Supplementary Note: Stepwise mutation of a nanobody against lactoylglutathione lyase

The target was lactoylglutathione lyase from Enterobacterales, possibly a single domain of it.

Target sequence: MRIAHIMLRVSNLTRSIKFYTEILNMDLLICKDFPNGKFTIAYVGYGGEFDGALIELTHNWEITEYEIGNGFGHIAIYTEDVFAICDKIILNGGNVVRMPGPKKYGETIIAFATDPDGYQIEFVEYKKTHSINRLNN

Starting nanobody, numbered sequentially along the chain: EVQLQASGGGLVQAGGSLRLSCAASRSIDDSYRSGWYRQAPGKQRELVASIVGDEYINYPDSVKGRFAISRDNAENTVYLQMNSLKPEDTAVYYCNTMTEDLELFWGQGTQVTVSS

Predicted starting complex, target first:
Amino acid sequence: MRIAHIMLRVSNLTRSIKFYTEILNMDLLICKDFPNGKFTIAYVGYGGEFDGALIELTHNWEITEYEIGNGFGHIAIYTEDVFAICDKIILNGGNVVRMPGPKKYGETIIAFATDPDGYQIEFVEYKKTHSINRLNN
Amino acid sequence: EVQLQASGGGLVQAGGSLRLSCAASRSIDDSYRSGWYRQAPGKQRELVASIVGDEYINYPDSVKGRFAISRDNAENTVYLQMNSLKPEDTAVYYCNTMTEDLELFWGQGTQVTVSS
């Protein structure tokens, strides 16, 4: 079993697709209208295939604003450079709500931003694992 | 199951144009991603164009303004128009498409060679 996707309701689908694809470097996999239900869905994610969890962006055509409430936390995304992604978000008019820096009682660099509808996203630094290729020795 | 046939490659002089075609064995819902990729010898395969629906088209900076992806749903075909070709565009070009079953299918490659 694995997580297939997490769904977020968004007030402006084009704006959200641009944020996740152009700023966060995700791929757009699906964008499909359902006229009978008056909504559109899009799927975004990394890798271009279903080897990780996706984000479903759902736009109900008549809804312009959502209340997130106090029960939603955030989505976390690993990146090699938390400073670079936060700079990119700021340069594109996005909202960084916690600047890059180490965790309390740790050295892992994190930051928090919001997407265009105010959903929080945590960026967590990770280092690539180096593999030593023994066949070359 | 979908079979994809990529065609239209060949030898062309720098500054020239080619149009690649990716014909599908059946109609594919255009709400799902189709793309063109290329792989030069000794390099990793890289995206050169993608399309979802009519509005969501993406190009890397290396080809933006020179390449154009399009779709003809009546012909079950996705096209790549390549203009102002450069020697560094020399590669095998592949198409892919995602289907309603959330499966990714790849076509056979077509060779593009750009001479100076």

Structures and outcomes alike were computed; no affinity was measured, and every ranking below is a prediction.

1. The first step combined two mutations in CDR3, L to F at position 102 and L to D at position 104. Together they were predicted to make binding weaker, and the baseline was kept. In the baseline, the binder's L102 packed against target F50 and its L104 against target E49. The variant gave no reliable modelled pose, so its new contacts are unknown. A likely problem was D104, which would bring a negative charge close to the negative E49.

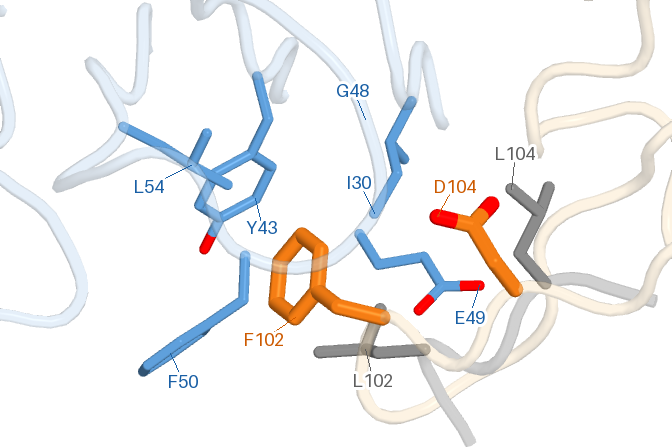
L102F and L104D near target residues F50 and E49, with the old side chains gray, the new ones orange and the target blue. These views use one predicted model apiece and draw its polar contacts as dashes; the description keeps to bonds found in a majority of the models.

2. The second step changed three neighbors in CDR1: D to Y at position 29, S to D at position 31 and Y to W at position 32. In silico, the triple mutation should greatly lower affinity for the target, so the baseline stood. D29 had formed a salt bridge with target K32, S31 had hydrogen-bonded to C31 through both backbone and side chain, and Y32 had packed on I30. The replacements could not be placed with confidence. Loss of the charge pairing at position 29 may have contributed, but the three effects cannot be separated.

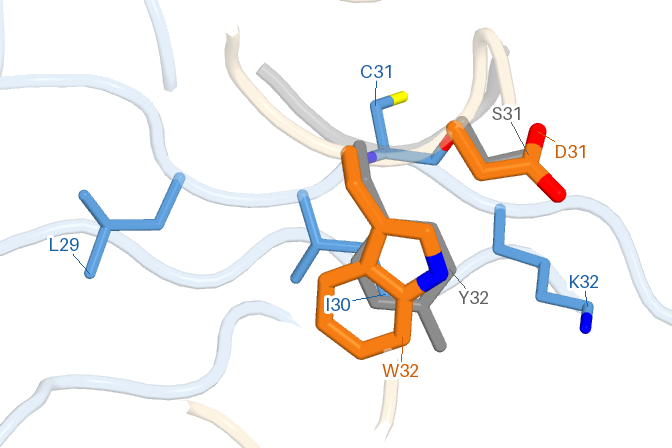
S31D and Y32W beside target residues I30, C31 and K32.

3. Next came two mutations to alanine, S to A at position 31 in CDR1 and V to A at position 52 in CDR2. Their predicted effect on binding was strongly unfavorable, and the baseline did not change. S31 had hydrogen-bonded to C31 and touched K32, while V52 had packed on L28, I30 and C31. No dependable pose was available for the variant. Alanine cannot make a side-chain hydrogen bond and is smaller than valine, so both sites probably lost contact.

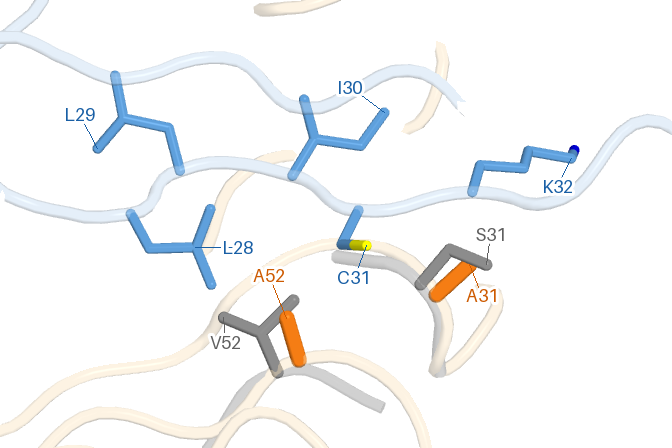
S31A and V52A against target residues L28, I30, C31 and K32.

4. This step joined D to S at position 29 in CDR1 with L to E at position 102 and L to Y at position 104 in CDR3. The triple mutant should bind the target less avidly than the baseline, which was therefore retained. The baseline residues had paired with K32, packed on F50 and packed on E49, respectively. The model did not settle on a trustworthy pose. Serine has no charge to offer K32, a plausible part of the loss, though the other two mutations may have mattered as much.

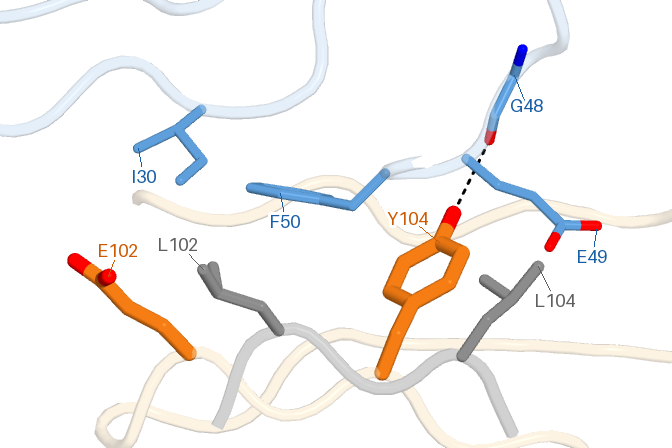
L102E and L104Y near target residues F50 and E49.

5. V to S at position 52 in CDR2 was tried with L to H at position 104 in CDR3. The pair was predicted to render the binder much less potent than the baseline, and neither mutation was carried forward. V52 had lain against L28, I30 and C31, and L104 against E49. The variant's contacts could not be modelled reliably. Serine is smaller and more polar than valine, which probably suited the nonpolar side chains of L28 and I30 poorly.

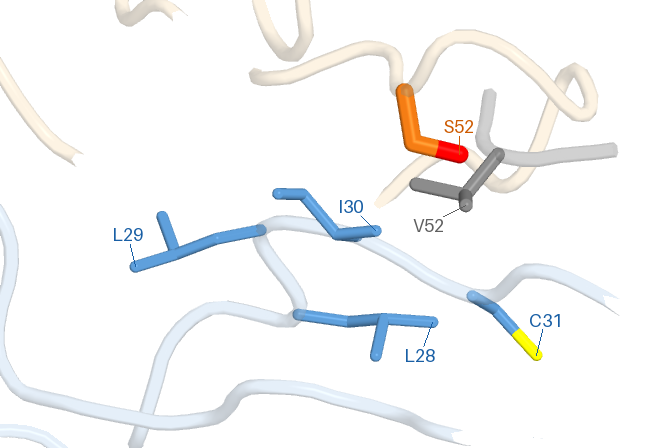
V52S facing target residues L28, I30 and C31.

6. The sixth step paired S to W at position 31 in CDR1 with L to N at position 102 in CDR3. The likely effect was that binding became much weaker, and the baseline again remained. S31 had been a small residue hydrogen-bonded to C31 and touching K32; L102 had packed on F50. With no firm pose for the variant, the fate of these contacts is uncertain. Polar asparagine was probably a poor substitute for leucine beside the aromatic F50, but the tryptophan's share is unknown.

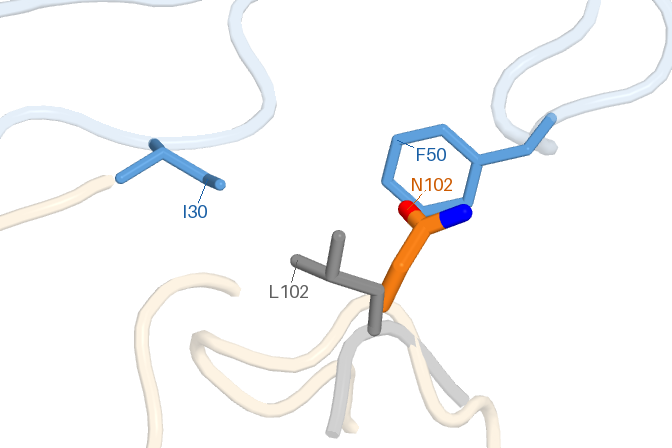
L102N near target residues I30 and F50, with the variant laid onto the earlier design's pose.

7. R to G at position 33 in CDR1 was combined with L to S at position 104 in CDR3. These mutations were predicted to make binding much weaker, leaving the baseline in place. R33 had formed a salt bridge with target D27, packed on D27 and L29, and shared a backbone hydrogen bond with L29. L104 had packed on E49. The mutant's pose was too uncertain to read. Glycine has no side chain with which to pair with D27, a probable source of loss.

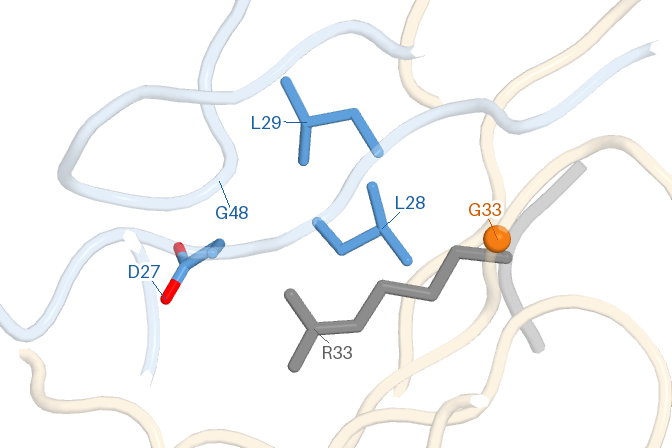
R33G beside target residues D27, L28 and L29.

8. Y to F at position 56 in CDR2 was joined by M to V at position 98 in CDR3. In silico, the pair should raise affinity for the target, and it became the new baseline. F56 gave up the tyrosine's hydrogen bond to T14 but still packed on I17, L28 and C31. V98 made only slight contact with L29, where M98 had packed on both L29 and F50. R33 also lost its packing on D27. These contacts are mostly losses and do not explain the predicted gain.

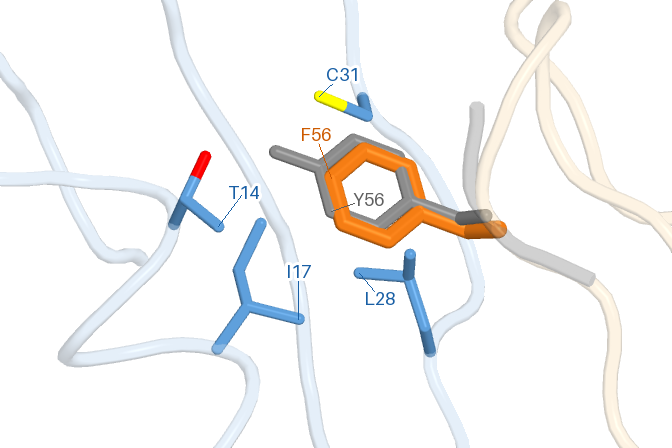
Y56F among target residues T14, I17, L28 and C31.

9. On the new baseline, S to Y at position 31 in CDR1 was combined with F to L at position 56 in CDR2. The predicted effect on binding was unfavorable, so both mutations were dropped. Y31 kept the backbone hydrogen bond with C31 and gained one to K32, but D29 lost its salt bridge with K32. L56 still touched L28 and C31 but no longer I17. R33 gained packing on D27 and L28. The lost charge pairing may have outweighed these gains.

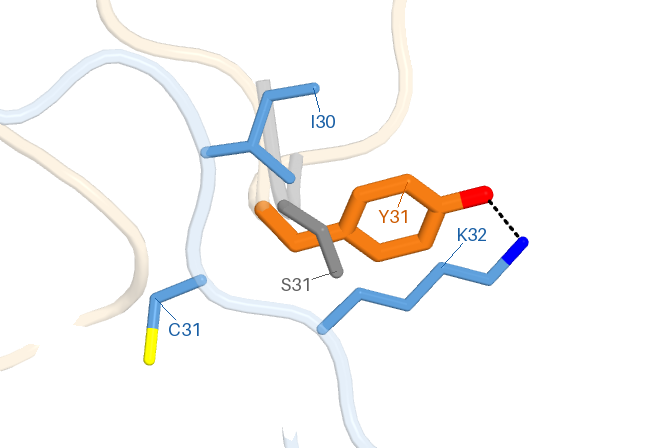
S31Y next to target residues C31 and K32.

10. This step introduced G to N at position 53 in CDR2 and L to W at position 104 in CDR3. The double mutant should bind the target far more avidly than the previous baseline, and it took over that role. G53 had made no steady contact; the side chain of N53 hydrogen-bonded to the backbone of C31. W104 packed on L29, G48 and E49, where L104 had reached only E49. R33 and L102 also gained contacts, while V52 lost I30. Tryptophan's larger surface probably helped, but the two mutations were not separated.

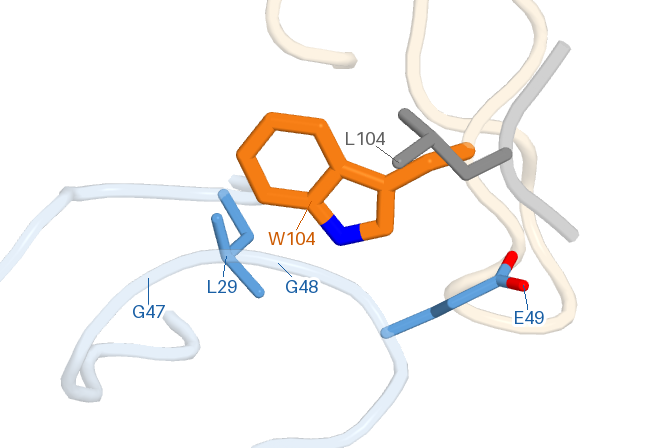
L104W over target residues L29, G48 and E49.

11. Three mutations followed: S to N at position 31 and R to P at position 33 in CDR1, and V to R at position 98 in CDR3. They were predicted to render the binder much less potent than the baseline, which was kept. P33 retained only packing on L29, losing the salt bridge with D27 and the hydrogen bonds to L28 and L29. N31 kept its backbone bond to C31, and R98 gained a hydrogen bond to the backbone of L29. D29 lost its salt bridge with K32. Uncharged proline could not replace arginine's pairing with D27, a likely contributor.

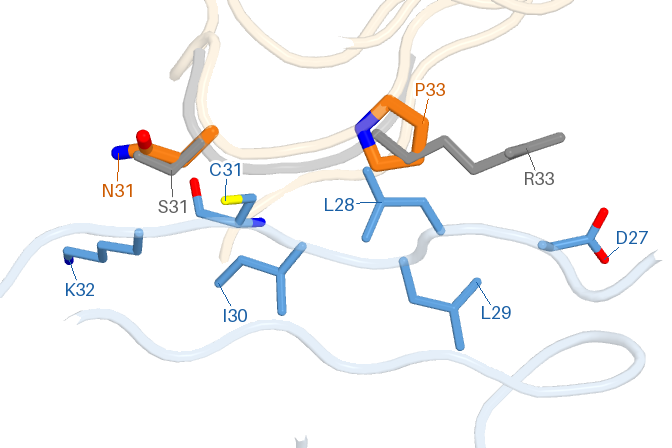
S31N and R33P along target residues D27, L28, L29 and C31.

12. Two adjacent CDR1 residues were changed, S to V at position 31 and Y to F at position 32. The likely effect was that binding became much weaker, and the baseline was unchanged. S31 had hydrogen-bonded to C31 and packed on K32, while Y32 had packed on I30. The variant yielded no pose firm enough to show what replaced them. Valine cannot make serine's side-chain hydrogen bond, which may explain part of the drop.

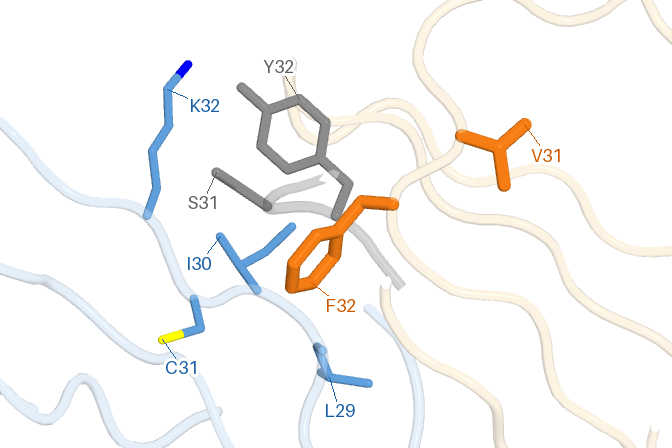
S31V and Y32F near target residues I30, C31 and K32.

13. Y to L at position 32 in CDR1 was paired with V to F at position 52 in CDR2. Together they were predicted to make binding much weaker, and neither was kept. F52 packed more widely than V52, on L28, L29, I30 and C31, but the whole pose shifted. L32 had no steady contact, S31 lost its hydrogen bonds to C31, and D29 lost its salt bridge with K32, which E100 now contacted instead. The bulk of phenylalanine may have forced the shift, although the step does not isolate it.

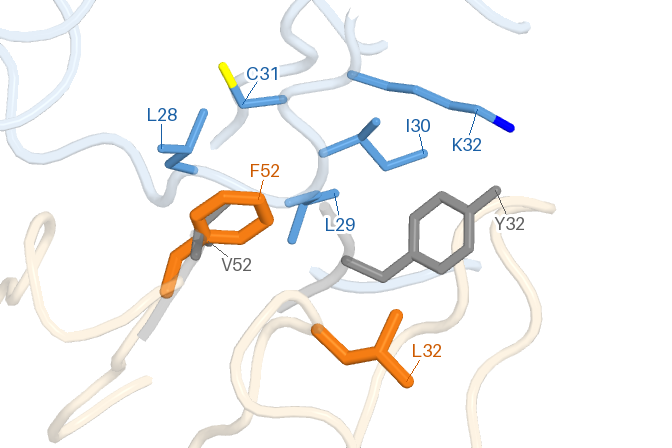
Y32L and V52F against target residues L28, I30, C31 and K32.

14. Two CDR3 mutations restored earlier residues: V to M at position 98 and W to L at position 104. In silico, the pair should lower affinity for the target, and the baseline held. M98 regained packing on L29 and F50, but L104 touched only E49, giving up the tryptophan's contacts with L29 and G48. L102 also lost L29, Y43 and L54. The smaller leucine probably covered less of the target, in keeping with the reverse change in step 10.

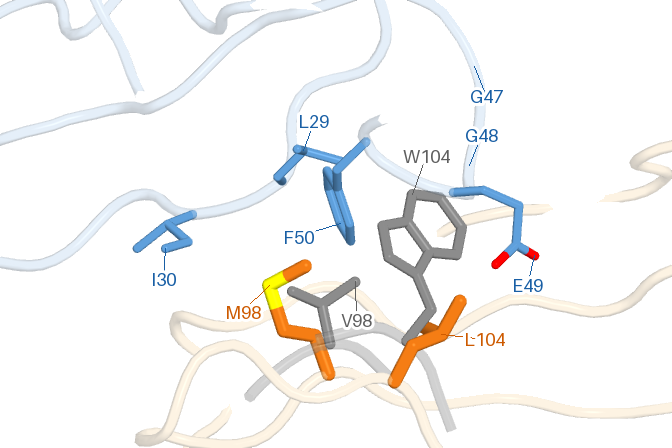
V98M and W104L around target residues L29, G48, E49 and F50.

15. S to G at position 31 and Y to L at position 32 in CDR1 were combined with E to R at position 103 in CDR3. Their predicted effect on binding was favorable, and the triple mutant became the baseline. G31 kept only its backbone hydrogen bond with C31, and L32 still packed on I30. R103, replacing a residue without steady contact, formed a salt bridge with E49. W104 added a backbone hydrogen bond to E49, and D29 packed on K32. The new charge pairing is a plausible source of the gain, though not an isolated one.

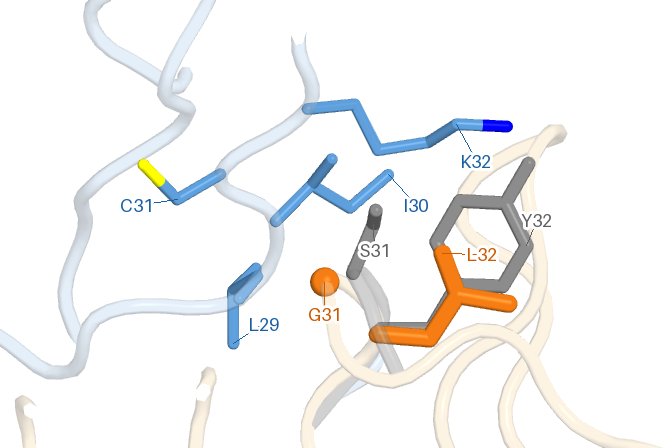
S31G and Y32L beside target residues I30, C31 and K32.

16. G to Y at position 31 in CDR1 was tried with N to D at position 53 in CDR2. The double mutant should bind the target less avidly than the baseline, so it was set aside. Y31 kept the backbone bond to C31 and added a hydrogen bond to K32, but D29 lost its contacts with K32, including the salt bridge. E100 paired with K32 instead. D53 lost asparagine's hydrogen bond to the C31 backbone and made only slight contact there. That loss may have contributed.

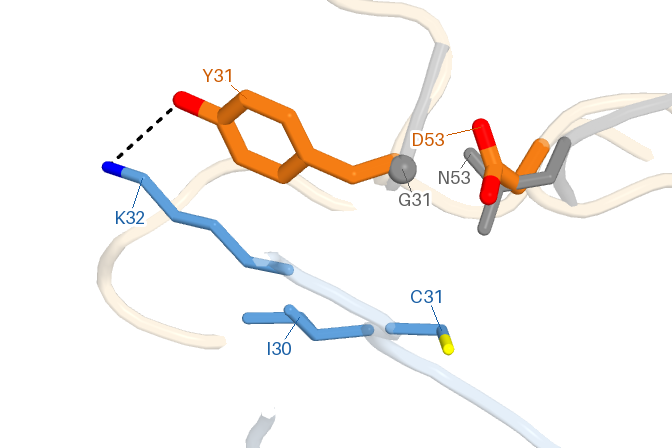
G31Y and N53D near target residues C31 and K32.

17. The two mutations here were V to W at position 98 and E to Y at position 100, both in CDR3. They were predicted to render the binder much less potent than the baseline, which was retained. W98 spread over L29, G48 and E49, and Y100 packed on I30 and K32. Meanwhile, L102 and W104 both lost their packing on L29. The bulky W98 probably competed with W104 for the same surface.

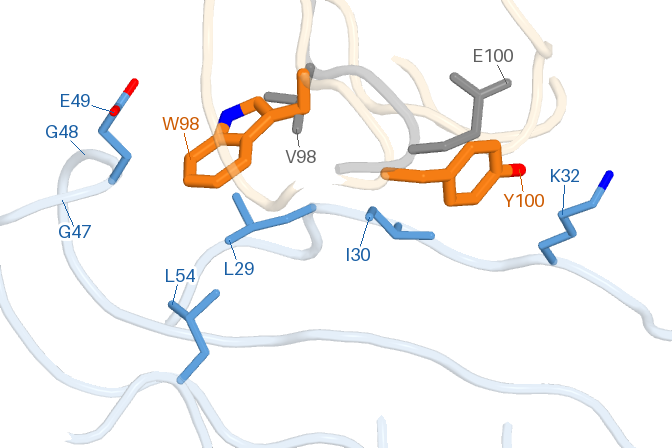
V98W and E100Y over target residues L29, I30, K32, G48 and E49.

The overall best design was therefore the triple mutant from step 15, predicted to bind far more strongly than the starting nanobody.

Final nanobody: EVQLQASGGGLVQAGGSLRLSCAASRSIDDGLRSGWYRQAPGKQRELVASIVNDEFINYPDSVKGRFAISRDNAENTVYLQMNSLKPEDTAVYYCNTVTEDLRWFWGQGTQVTVSS

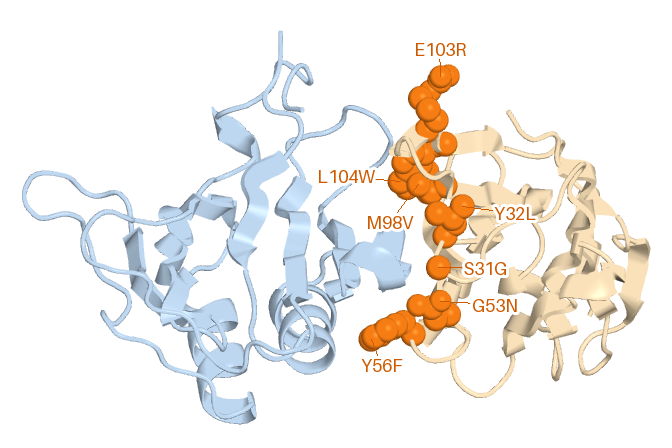
The whole final complex, with the target pale blue, the binder pale orange and the side chains that differ from the start shown as orange spheres.

What the predictions favor for this target is a binder that follows the strand from D27 to K32 and reaches the loop at G48 and E49. At the strand's ends, they favor a negative residue at binder position 29 to pair with K32, and arginine at 33 to pair with D27; every step that replaced either was unfavorable, always alongside other mutations. Position 31 seems to need a small residue that keeps the backbone bond to C31. Serine and glycine both served, whereas alanine and all the larger residues tried appeared only in losing combinations. Leucine at 32 was acceptable in one context but not in another.

In CDR2, valine at 52 appears well sized: alanine, serine and phenylalanine all accompanied large predicted losses. Asparagine at 53 and phenylalanine at 56 belong to the best design, but neither was tested alone. In CDR3, leucine at 102 suits a nonpolar surface that includes L29, I30, Y43 and L54, and tryptophan at 104 has the best support for covering L29, G48 and E49. Valine at 98 leaves room beside it, while arginine at 103 can pair with E49. The predictions advise against negative charge near E49, loss of the charge pairs at K32 and D27, and bulky additions that displace existing contacts. Because mutations were tested in combination, these remain preferences to test individually.